# Side-chain swaps in an antibody against a bacterial cupin

The target was a bacterial protein containing a type-2 cupin domain, a fold built around a small β-barrel.

Target sequence: MELKHFPAVDAVTFDSDKVKGVSGRVLIGKDDGAGHFCMRLFEIEPGGYTPRHSHDWEHEMFFHQGEGEVLGNGAWNAVRPGSVIYMPGGEEHQIRNTGTTPLVVVCLVPSFAPEM

The binder was an antibody Fv, with residues numbered sequentially along each chain.

Starting design: VH: EVQLLESGGGLVQPGGSLRLSCAASGFLLNQYDMSWVRQAPGKGLEWVSSIDAFGDLEYYADSVKGRFTISRDNSKNTLYLQMNSLRAEDTAVYYCARIKRLKNKLFGYFDVWGQGTTVTVSS VL: QAVLTQPASLSASPGASASLTCTLRSGISVGDYYIYWYQQKPGSPPQYLLRYYSDSNKQQGSGVPSRFSGSKDASANAGILLISGLQSEDEADYYCMINHGNATVFGGGTKLTVL

In silico complex, binder last:
């Protein structure tokens, strides 16, 4: 059994013209013995956003904290704590923080996907 | 079985342009960060550029910033390097390399290398 | 000042050991970095050998013989590649590498001759 407290897990900060105010953590992945899916956590600062892109694998998302919007099916959809999303493979997506506090999302991907 | 094959090298005059390609086989390019590394004749290895699996993050050595552009076409399983404003010091063998990232790091190490393609910049 | 410095050449006898050093410049500490090592034989691309951060955080490349190992010398601010039981096929160029800032940096390489 692996038990962790997510703030103690090292984060990587993303800095690019395509991503703003984002830090990411692989919480549980291959190094922990997870062979089927990878659990990541992203923190997005107010006014921040993830890259707008698509890829072959799906996401499953749980919004832990904050308020924002998720691009999916060609539209922006409001999210809040307790929002859950299935993002199919091939669908263009982006997350943006439209609120005034950090937007914190748990994101699962298949184990064959890049963990970050 | 995993392979990288570079192409597009050749002789070019200073100030010219050249586009290198790297065809990947035995794995899906969209699952890996990728890099170009060069080696001038009789010299050591020099990192040139890296790009993440999605094309969202691009990094360049200072010596090539503003002149070289890394890109990828995941539908063709191919990595590219567009080289503009070429100089004599860009003469080298150019290797395509696959990056294995460390957990929670932006970078890692090069676990698969191509055979290289030769670029000669000479008047 | 170069970020990584390696001696240009080193010679050792078959069956002996070779200790290849990779010295970090002043202002950065070897303790803070993964030190990666690559082997390159004439006419061939480089091949990944191993990485070393600490004895509990290291990794041997696939198919790399156990006679290759990494370590650090904190007092010299250097990474070390140790090759024991030297064989003629170990004659090659050896490069160290670190990730520093937003860049990947190689040492200048050491040509190992096995006499």
């Amino acid at each position: 059994m692996e038990l962790k407290h997510f703030p103690a897990v090292d984060a990587v900060t993303f800095d690019s013209d395509k991503v703003k105010g984002v830090s990411g953590r692989v919480l549980i992945g291959k190094d922990d013995g997870a062979g089927h899916f990878c659990m990541r956590l992203f923190e997005i600062e107010p006014g921040g956003y993830t890259p707008r892109h698509s890829h072959d694998w799906e996401h499953e998302m749980f919004f832990h904290q904050g308020e924002g919007e998720v691009l999916g099916n060609g539209a922006w959809n409001a999210v809040r704590p307790g929002s859950v999303i299935y993002m199919p493979g091939g669908e263009e997506h982006q997350i943006r923080n439209t609120g005034t506090t950090p937007l914190v999302v748990v994101c699962l991907v298949p184990s064959f996907a890049p963990e970050m | 079985e995993v392979q990288l094959l570079e192409s597009g090298g050749g002789l070019v005059q200073p100030g010219g342009s050249l586009r290198l390609s790297c065809a990947a086989s035995g794995f899906l390019l969209n699952q890996y960060d990728m890099s170009w590394v060069r080696q001038a004749p009789g010299k050591g290895l020099e990192w040139v550029s890296s790009i993440d699996a999605f094309g969202d993050l691009e990094y360049y050595a200072d010596s090539v910033k503003g002149r070289f552009t890394i890109s990828r076409d995941n539908s063709k399983n191919t990595l590219y390097l567009q080289m503009n404003s070429l100089r004599a010091e860009d003469t080298a063998v150019y290797y395509c390399a696959r990056i294995k990232r460390l957990k929670n790091k932006l970078f890692g190490y090069f676990d698969v290398w191509g055979q290289g393609t030769t670029v000669t910049v000479s008047s | 000042q170069a970020v990584l410095t390696q001696p240009a050449s080193l010679s050792a006898s078959p069956g002996a050991s070779a200790s290849l050093t990779c010295t970090l410049r002043s202002g950065i500490s070897v303790g803070d970095y993964y030190i990666y090592w690559y082997q390159q034989k004439p006419g061939s691309p480089p091949q990944y050998l191993l990485r070393y951060y600490s004895d509990s955080n290291k990794q041997q490349g696939s198919g790399v013989p156990s006679r290759f190992s990494g370590s650090k010398d904190a007092s010299a601010n250097a990474g070390i590649l140790l090759i024991s039981g030297l064989q003629s096929e170990d004659e090659a160029d050896y490069y160290c590498m670190i990730n520093h800032g937003n860049a990947t940096v190689f040492g200048g390489g050491t040509k190992l001759t096995v006499l």

The target site combined hydrophobic strand residues (Phe14, Val26, Phe42), loops (including Lys18, Pro51, Trp57 and Pro114 through Met116) and a helical stretch bearing Asp31 and Asp32. All structures and binding outcomes here were computed predictions, and none was measured.

Each candidate was built from and compared with the current lead, initially the starting design.

## Candidate 1: VH N30H + Q31L + D56G

These swaps improved the modelled interface and were carried forward. VH His30 kept the asparagine's hydrogen bond to target Asp56 and added packing against Trp57. VH Leu31 lay against target Trp57 and Pro114, whereas glutamine had met Phe112. VH Gly56 gave up the aspartate's contacts with target Ser16, Pro51 and His53.

Meanwhile, VH Phe54 moved from target His53, His55 and Trp57 to Phe14, Phe42 and Pro51. That more hydrophobic setting plausibly suited its ring, though no single swap could be credited.

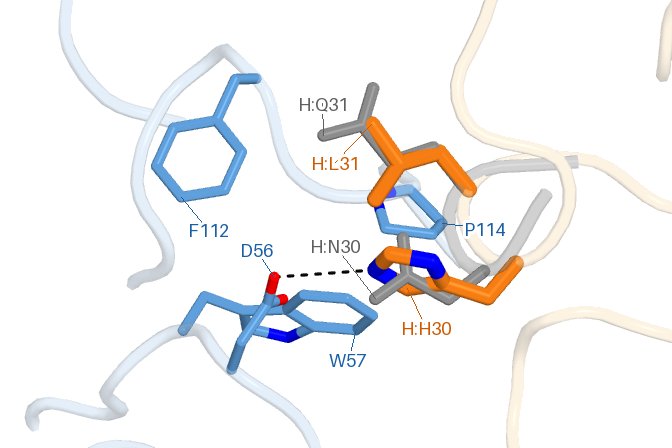
VH N30H + Q31L near target Asp56, Trp57, Phe112 and Pro114, with old side chains gray, new ones orange and target residues blue. Each close-up shows one of several predicted models, with close polar atoms joined by dashes; some don't hold up in repeat predictions, and the text doesn't count them.

## Candidate 2: VH K105Y

K105Y was predicted to diminish binding sharply. VH Lys105 had only grazed target Val12, yet the tyrosine variant could not be placed reliably. The contacts did not explain the loss.

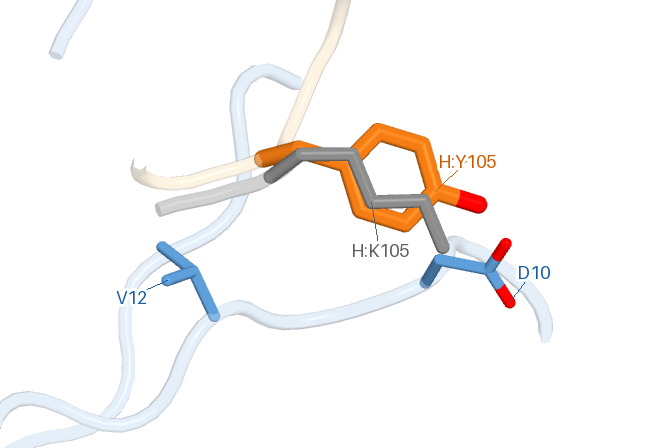
VH K105Y, overlaid on the current lead's pose, near target Asp10 and Val12.

## Candidate 3: VH A53L + R101W + K103W

With these swaps the modelled interface deteriorated severely. VH Ala53 had rested on target Pro114, VH Arg101 had brushed Phe14 and Met116, and VH Lys103 had formed a salt bridge with Asp32. No dependable pose emerged, so crowding and lost charge remained only possible causes.

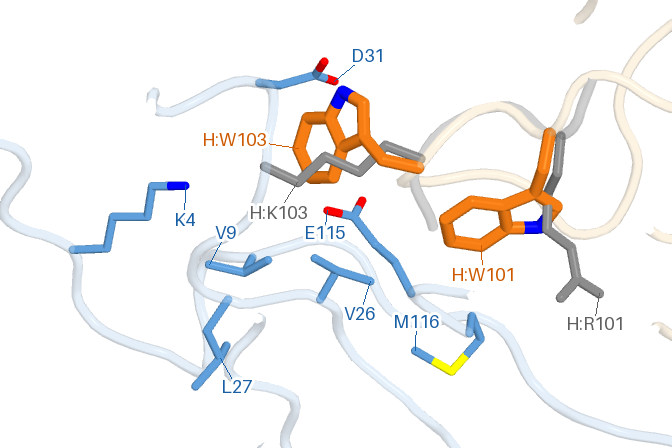
VH R101W + K103W, overlaid on the current lead's pose, near target Val26, Asp31, Glu115 and Met116.

## Candidate 4: VH K103R

K103R was predicted to boost binding and joined the current lead. Like lysine, VH Arg103 packed against target Val26 and paired with Asp32, but it also formed salt bridges with Asp31 and Glu115. Its broad guanidinium group probably spanned this acidic cluster better, despite the positive target Lys4 remaining nearby.

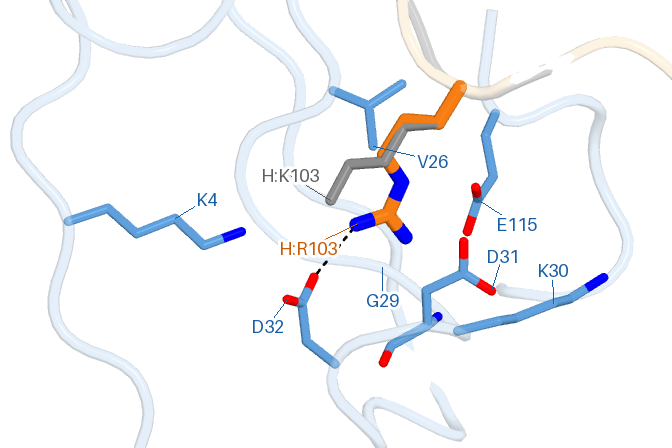
VH K103R among target Lys4, Val26, Asp31, Asp32 and Glu115.

## Candidate 5: VH L31Q + F54G

The modelled interface deteriorated with this pair. Glycine removed the VH Phe54 ring from target Phe14, Phe42, Pro51 and Met116. VH Gln31 traded leucine's packing on target Trp57 and Pro114 for contact with Phe112, including a hydrogen bond to its backbone. Lost hydrophobic burial probably outweighed the gains.

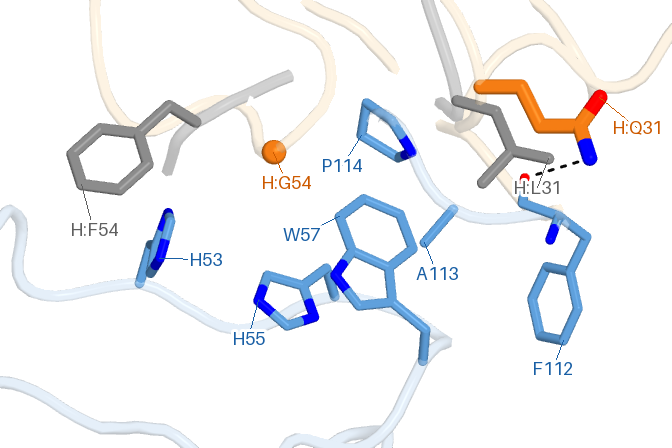
VH L31Q + F54G near target His53, Trp57 and Phe112, with the old binder overlaid on the new pose.

## Candidate 6: VH L31P + R101H + R103S

Predicted binding diminished greatly with this combination, which gave no trustworthy pose. VH Leu31 had contacted target Trp57 and Pro114, and VH Arg101 had contacted Met116. Serine could not replace the salt bridges of VH Arg103, and proline may have distorted CDR-H1, but these effects could not be separated.

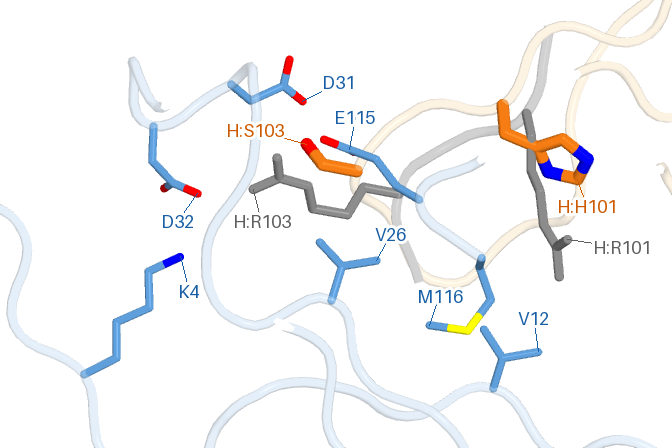
VH R101H + R103S, overlaid on the current lead's pose, near target Asp31, Asp32, Glu115 and Met116.

## Candidate 7: VH E58D + N104H + K105T

Together these swaps made the modelled interface deteriorate badly. VH Glu58 had paired with target Lys18, VH Asn104 had hydrogen-bonded to the backbone of Asp10 and Val26, and VH Lys105 had made only glancing contact. Histidine may have fitted those backbone partners poorly, although the new pose was too uncertain to tell.

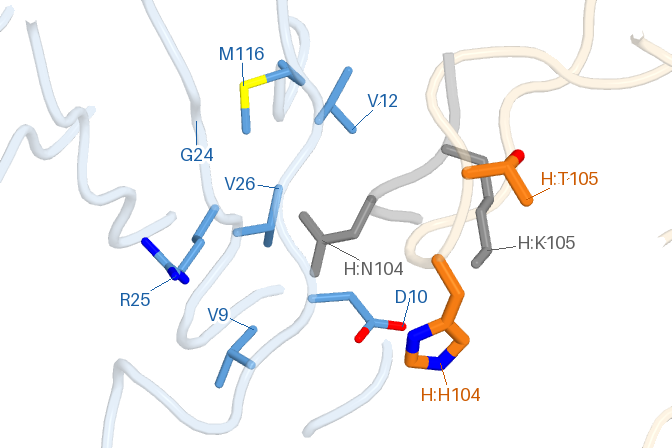
VH N104H + K105T, overlaid on the current lead's pose, near target Asp10, Val12 and Val26.

## Candidate 8: VH H30F + L31Q + F54I

This set was predicted to diminish binding. VH Phe30 kept contact with target Trp57 and added Phe112, while VH Gln31 exchanged leucine's packing for a hydrogen bond to the Phe112 backbone. VH Ile54 sat against target His53 and Trp57, away from the phenylalanine's patch, suggesting that hydrophobicity alone was not enough to hold it there.

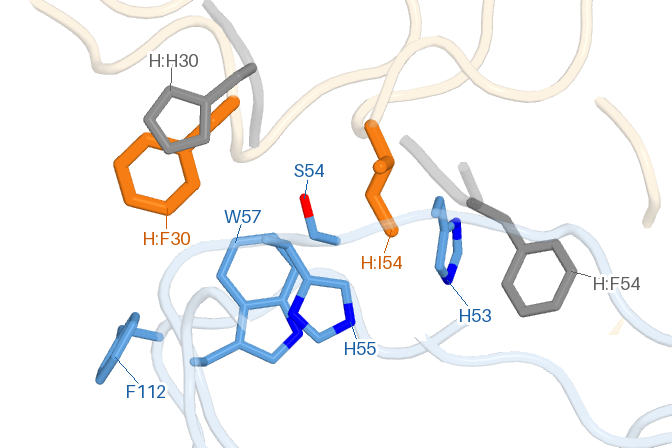
VH H30F + F54I near target His53, Trp57 and Phe112, with the old binder overlaid on the new pose.

## Candidate 9: VH L31V + VH F54I + VL N102T

The modelled interface deteriorated steeply with these swaps, leaving the pose unresolved. VH Leu31 and Phe54 had both covered hydrophobic target surface, which smaller, β-branched residues might have struggled to reach. VL Asn102 had lacked a consistent target partner.

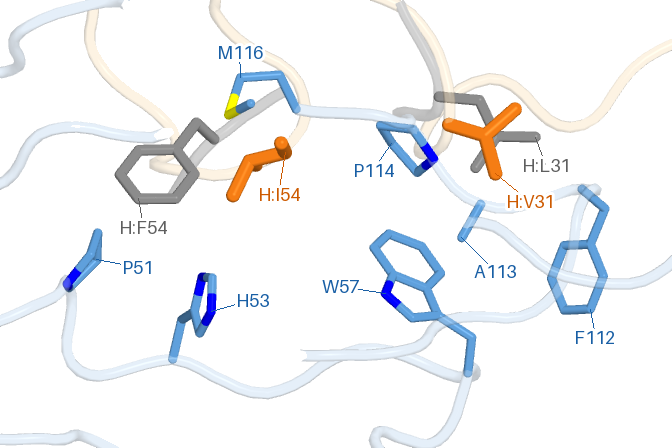
VH L31V + F54I near target Pro51, Trp57, Pro114 and Met116.

## Candidate 10: VH L31Q + D52L

This pair was predicted to boost binding greatly, and the candidate became the current lead. VH Asp52 had scarcely reached target Phe14, whereas leucine packed against it. VH Gln31 retained target Pro114 but lost Trp57. Elsewhere, VH His30, Leu57 and Asn104 gained packing on target Asp56, Ser16 and Arg25, respectively.

Replacing a carboxylate beside an aromatic ring with hydrocarbon plausibly made burial more favorable, although D52L was never tested alone.

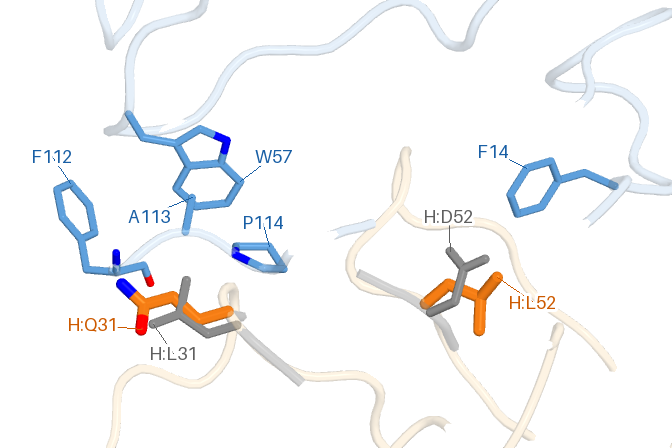
VH L31Q + D52L near target Phe14, Trp57 and Pro114.

## Candidate 11: VH G55H + R101W + L106I

These swaps diminished predicted binding severely. VH Gly55 had skimmed target Lys18, Pro51 and His53, while VH Arg101 and Leu106 had lain against Met116 and Phe14, respectively. Added bulk may have disrupted the fit, but there was no reliable pose to confirm it.

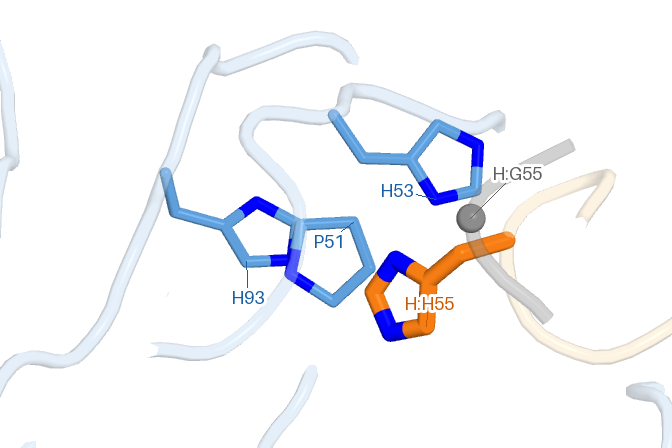
VH G55H near target Pro51, His53 and His93.

## Candidate 12: VH F54A + G55W + L57I

Under this combination the modelled interface deteriorated. VH Ala54 lost the ring's packing and made a backbone hydrogen bond to target His53. VH Trp55 reached target Phe42, Pro51 and nearby residues, while VH Ile57 kept leucine's partners except Lys18. An aromatic ring one position along apparently did not make up for the losses.

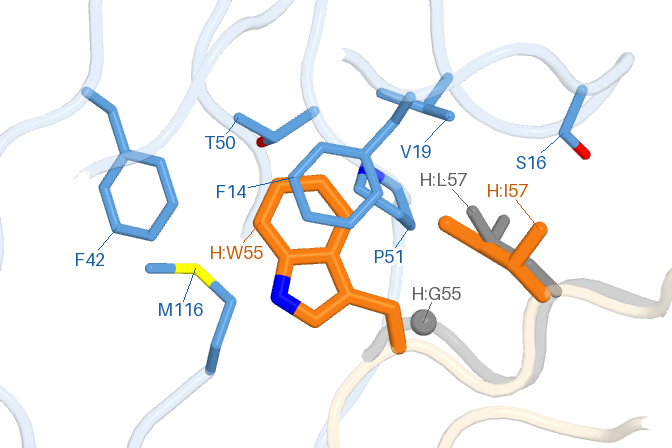
VH G55W + L57I near target Phe14, Val19, Phe42 and Pro51.

## Candidate 13: VH F54L + G56D

Binding was expected to diminish substantially with this pair. VH Leu54 kept only target Phe14 among the ring's partners, and VH Asp56 lost glycine's backbone hydrogen bond to target Lys18. Either an underfilled patch or an altered loop shape could have contributed.

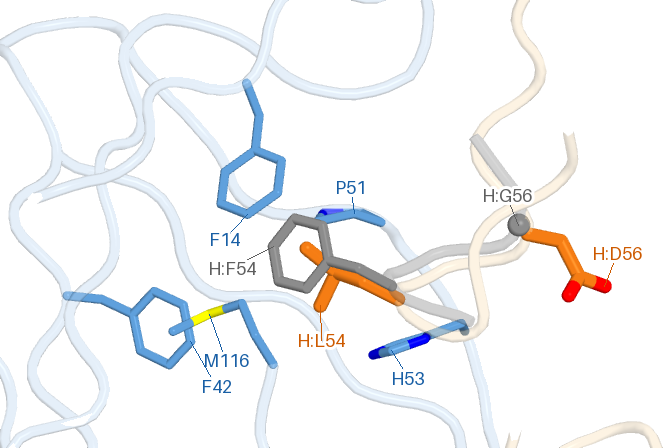
VH F54L + G56D near target Phe14, Phe42, Pro51 and Met116.

## Candidate 14: VH Q31E + N104D

These acidic swaps made the modelled interface deteriorate sharply. VH Glu31 shifted from target Pro114 to Phe112. VH Asp104 lost the hydrogen bonds to the target backbone and put negative charge beside Asp10. Unlike asparagine, charged aspartate has no side-chain hydrogen-bond donor, a likely part of the explanation.

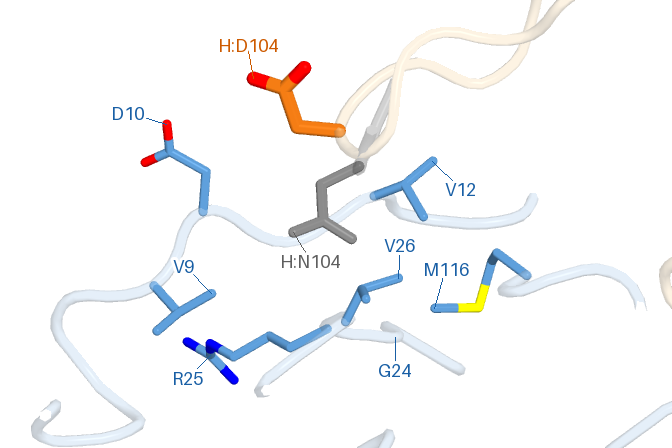
VH N104D near target Asp10, Arg25 and Val26.

## Candidate 15: VH E58D + L106I

Predicted binding diminished with these conservative swaps. VH Asp58 preserved the salt bridge to target Lys18, and VH Ile106 still met Phe14, so the local contacts offered no explanation. Farther away, VH His30 lost target Asp56 and VH Gln31 lost Pro114, perhaps reflecting a shifted fit.

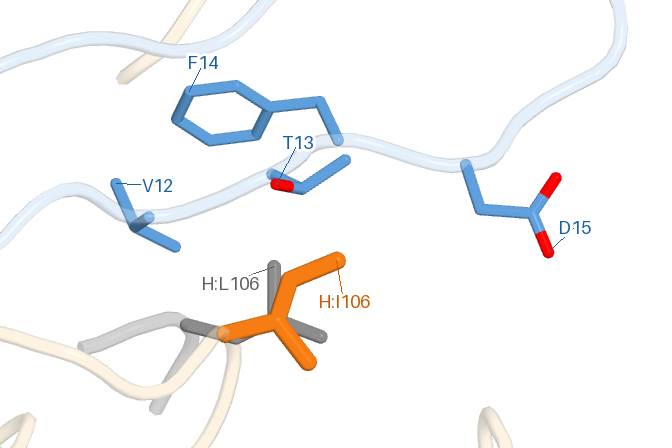
VH L106I near target Val12 and Phe14.

## Candidate 16: VH Q31I + G56D + R103Y

The modelled interface deteriorated greatly with this set. VH Ile31 added packing on target Trp57, but VH Asp56 again lacked the bond to Lys18. VH Tyr103 retained packing on target Val26 and Asp31 and hydrogen-bonded to the Gly29 backbone, probably poor compensation for arginine's salt bridges.

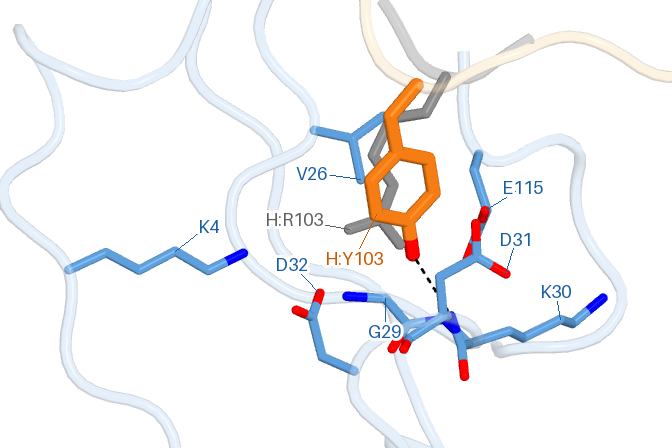
VH R103Y near target Val26, Gly29, Asp31, Asp32 and Glu115.

## Candidate 17: VH R101G

R101G was predicted to diminish binding. Packing against target Met116 disappeared, as did the bond from VH Gly56 to target Lys18. Arginine had shown no salt bridge here, so it may have contributed through its long hydrocarbon stem or by keeping CDR-H3 less flexible.

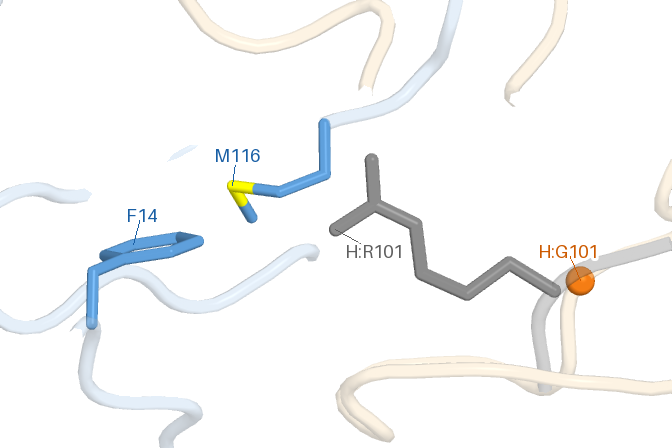
VH R101G near target Phe14 and Met116.

## What the predictions favored

Candidate 10 was the best overall, with predicted binding far above the start. It carried VH N30H + D52L + D56G + K103R, with VH position 31 back at glutamine.

Final design: VH: EVQLLESGGGLVQPGGSLRLSCAASGFLLHQYDMSWVRQAPGKGLEWVSSILAFGGLEYYADSVKGRFTISRDNSKNTLYLQMNSLRAEDTAVYYCARIKRLRNKLFGYFDVWGQGTTVTVSS VL: QAVLTQPASLSASPGASASLTCTLRSGISVGDYYIYWYQQKPGSPPQYLLRYYSDSNKQQGSGVPSRFSGSKDASANAGILLISGLQSEDEADYYCMINHGNATVFGGGTKLTVL

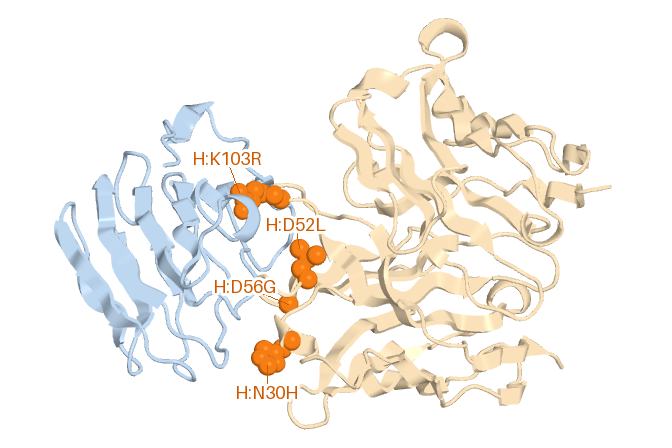
The final complex, with the target pale blue, the binder pale orange and side chains differing from the start as orange spheres.

The predictions favored a hydrophobic cluster of VH Leu52, Phe54, Leu57 and Leu106 around target Phe14, with the binder's phenylalanine also reaching Phe42, Pro51 and Met116. They favored arginine at VH 103 facing target Asp32 and Glu115, the only gain isolated by a single swap, and a neutral amide at VH 104 bonding to the target backbone. Support came from VH His30 at target Asp56 and Trp57, VH Gly56 and Glu58 at target Lys18, and VH Arg101 at target Met116.

Changes to avoid included VH K105Y and R101G, each unfavorable alone. On evidence from combined swaps, the predictions also disfavored shrinking VH Phe54, enlarging VH Gly55, removing the positive charge at VH 103, and placing aspartate at VH 56 or 104.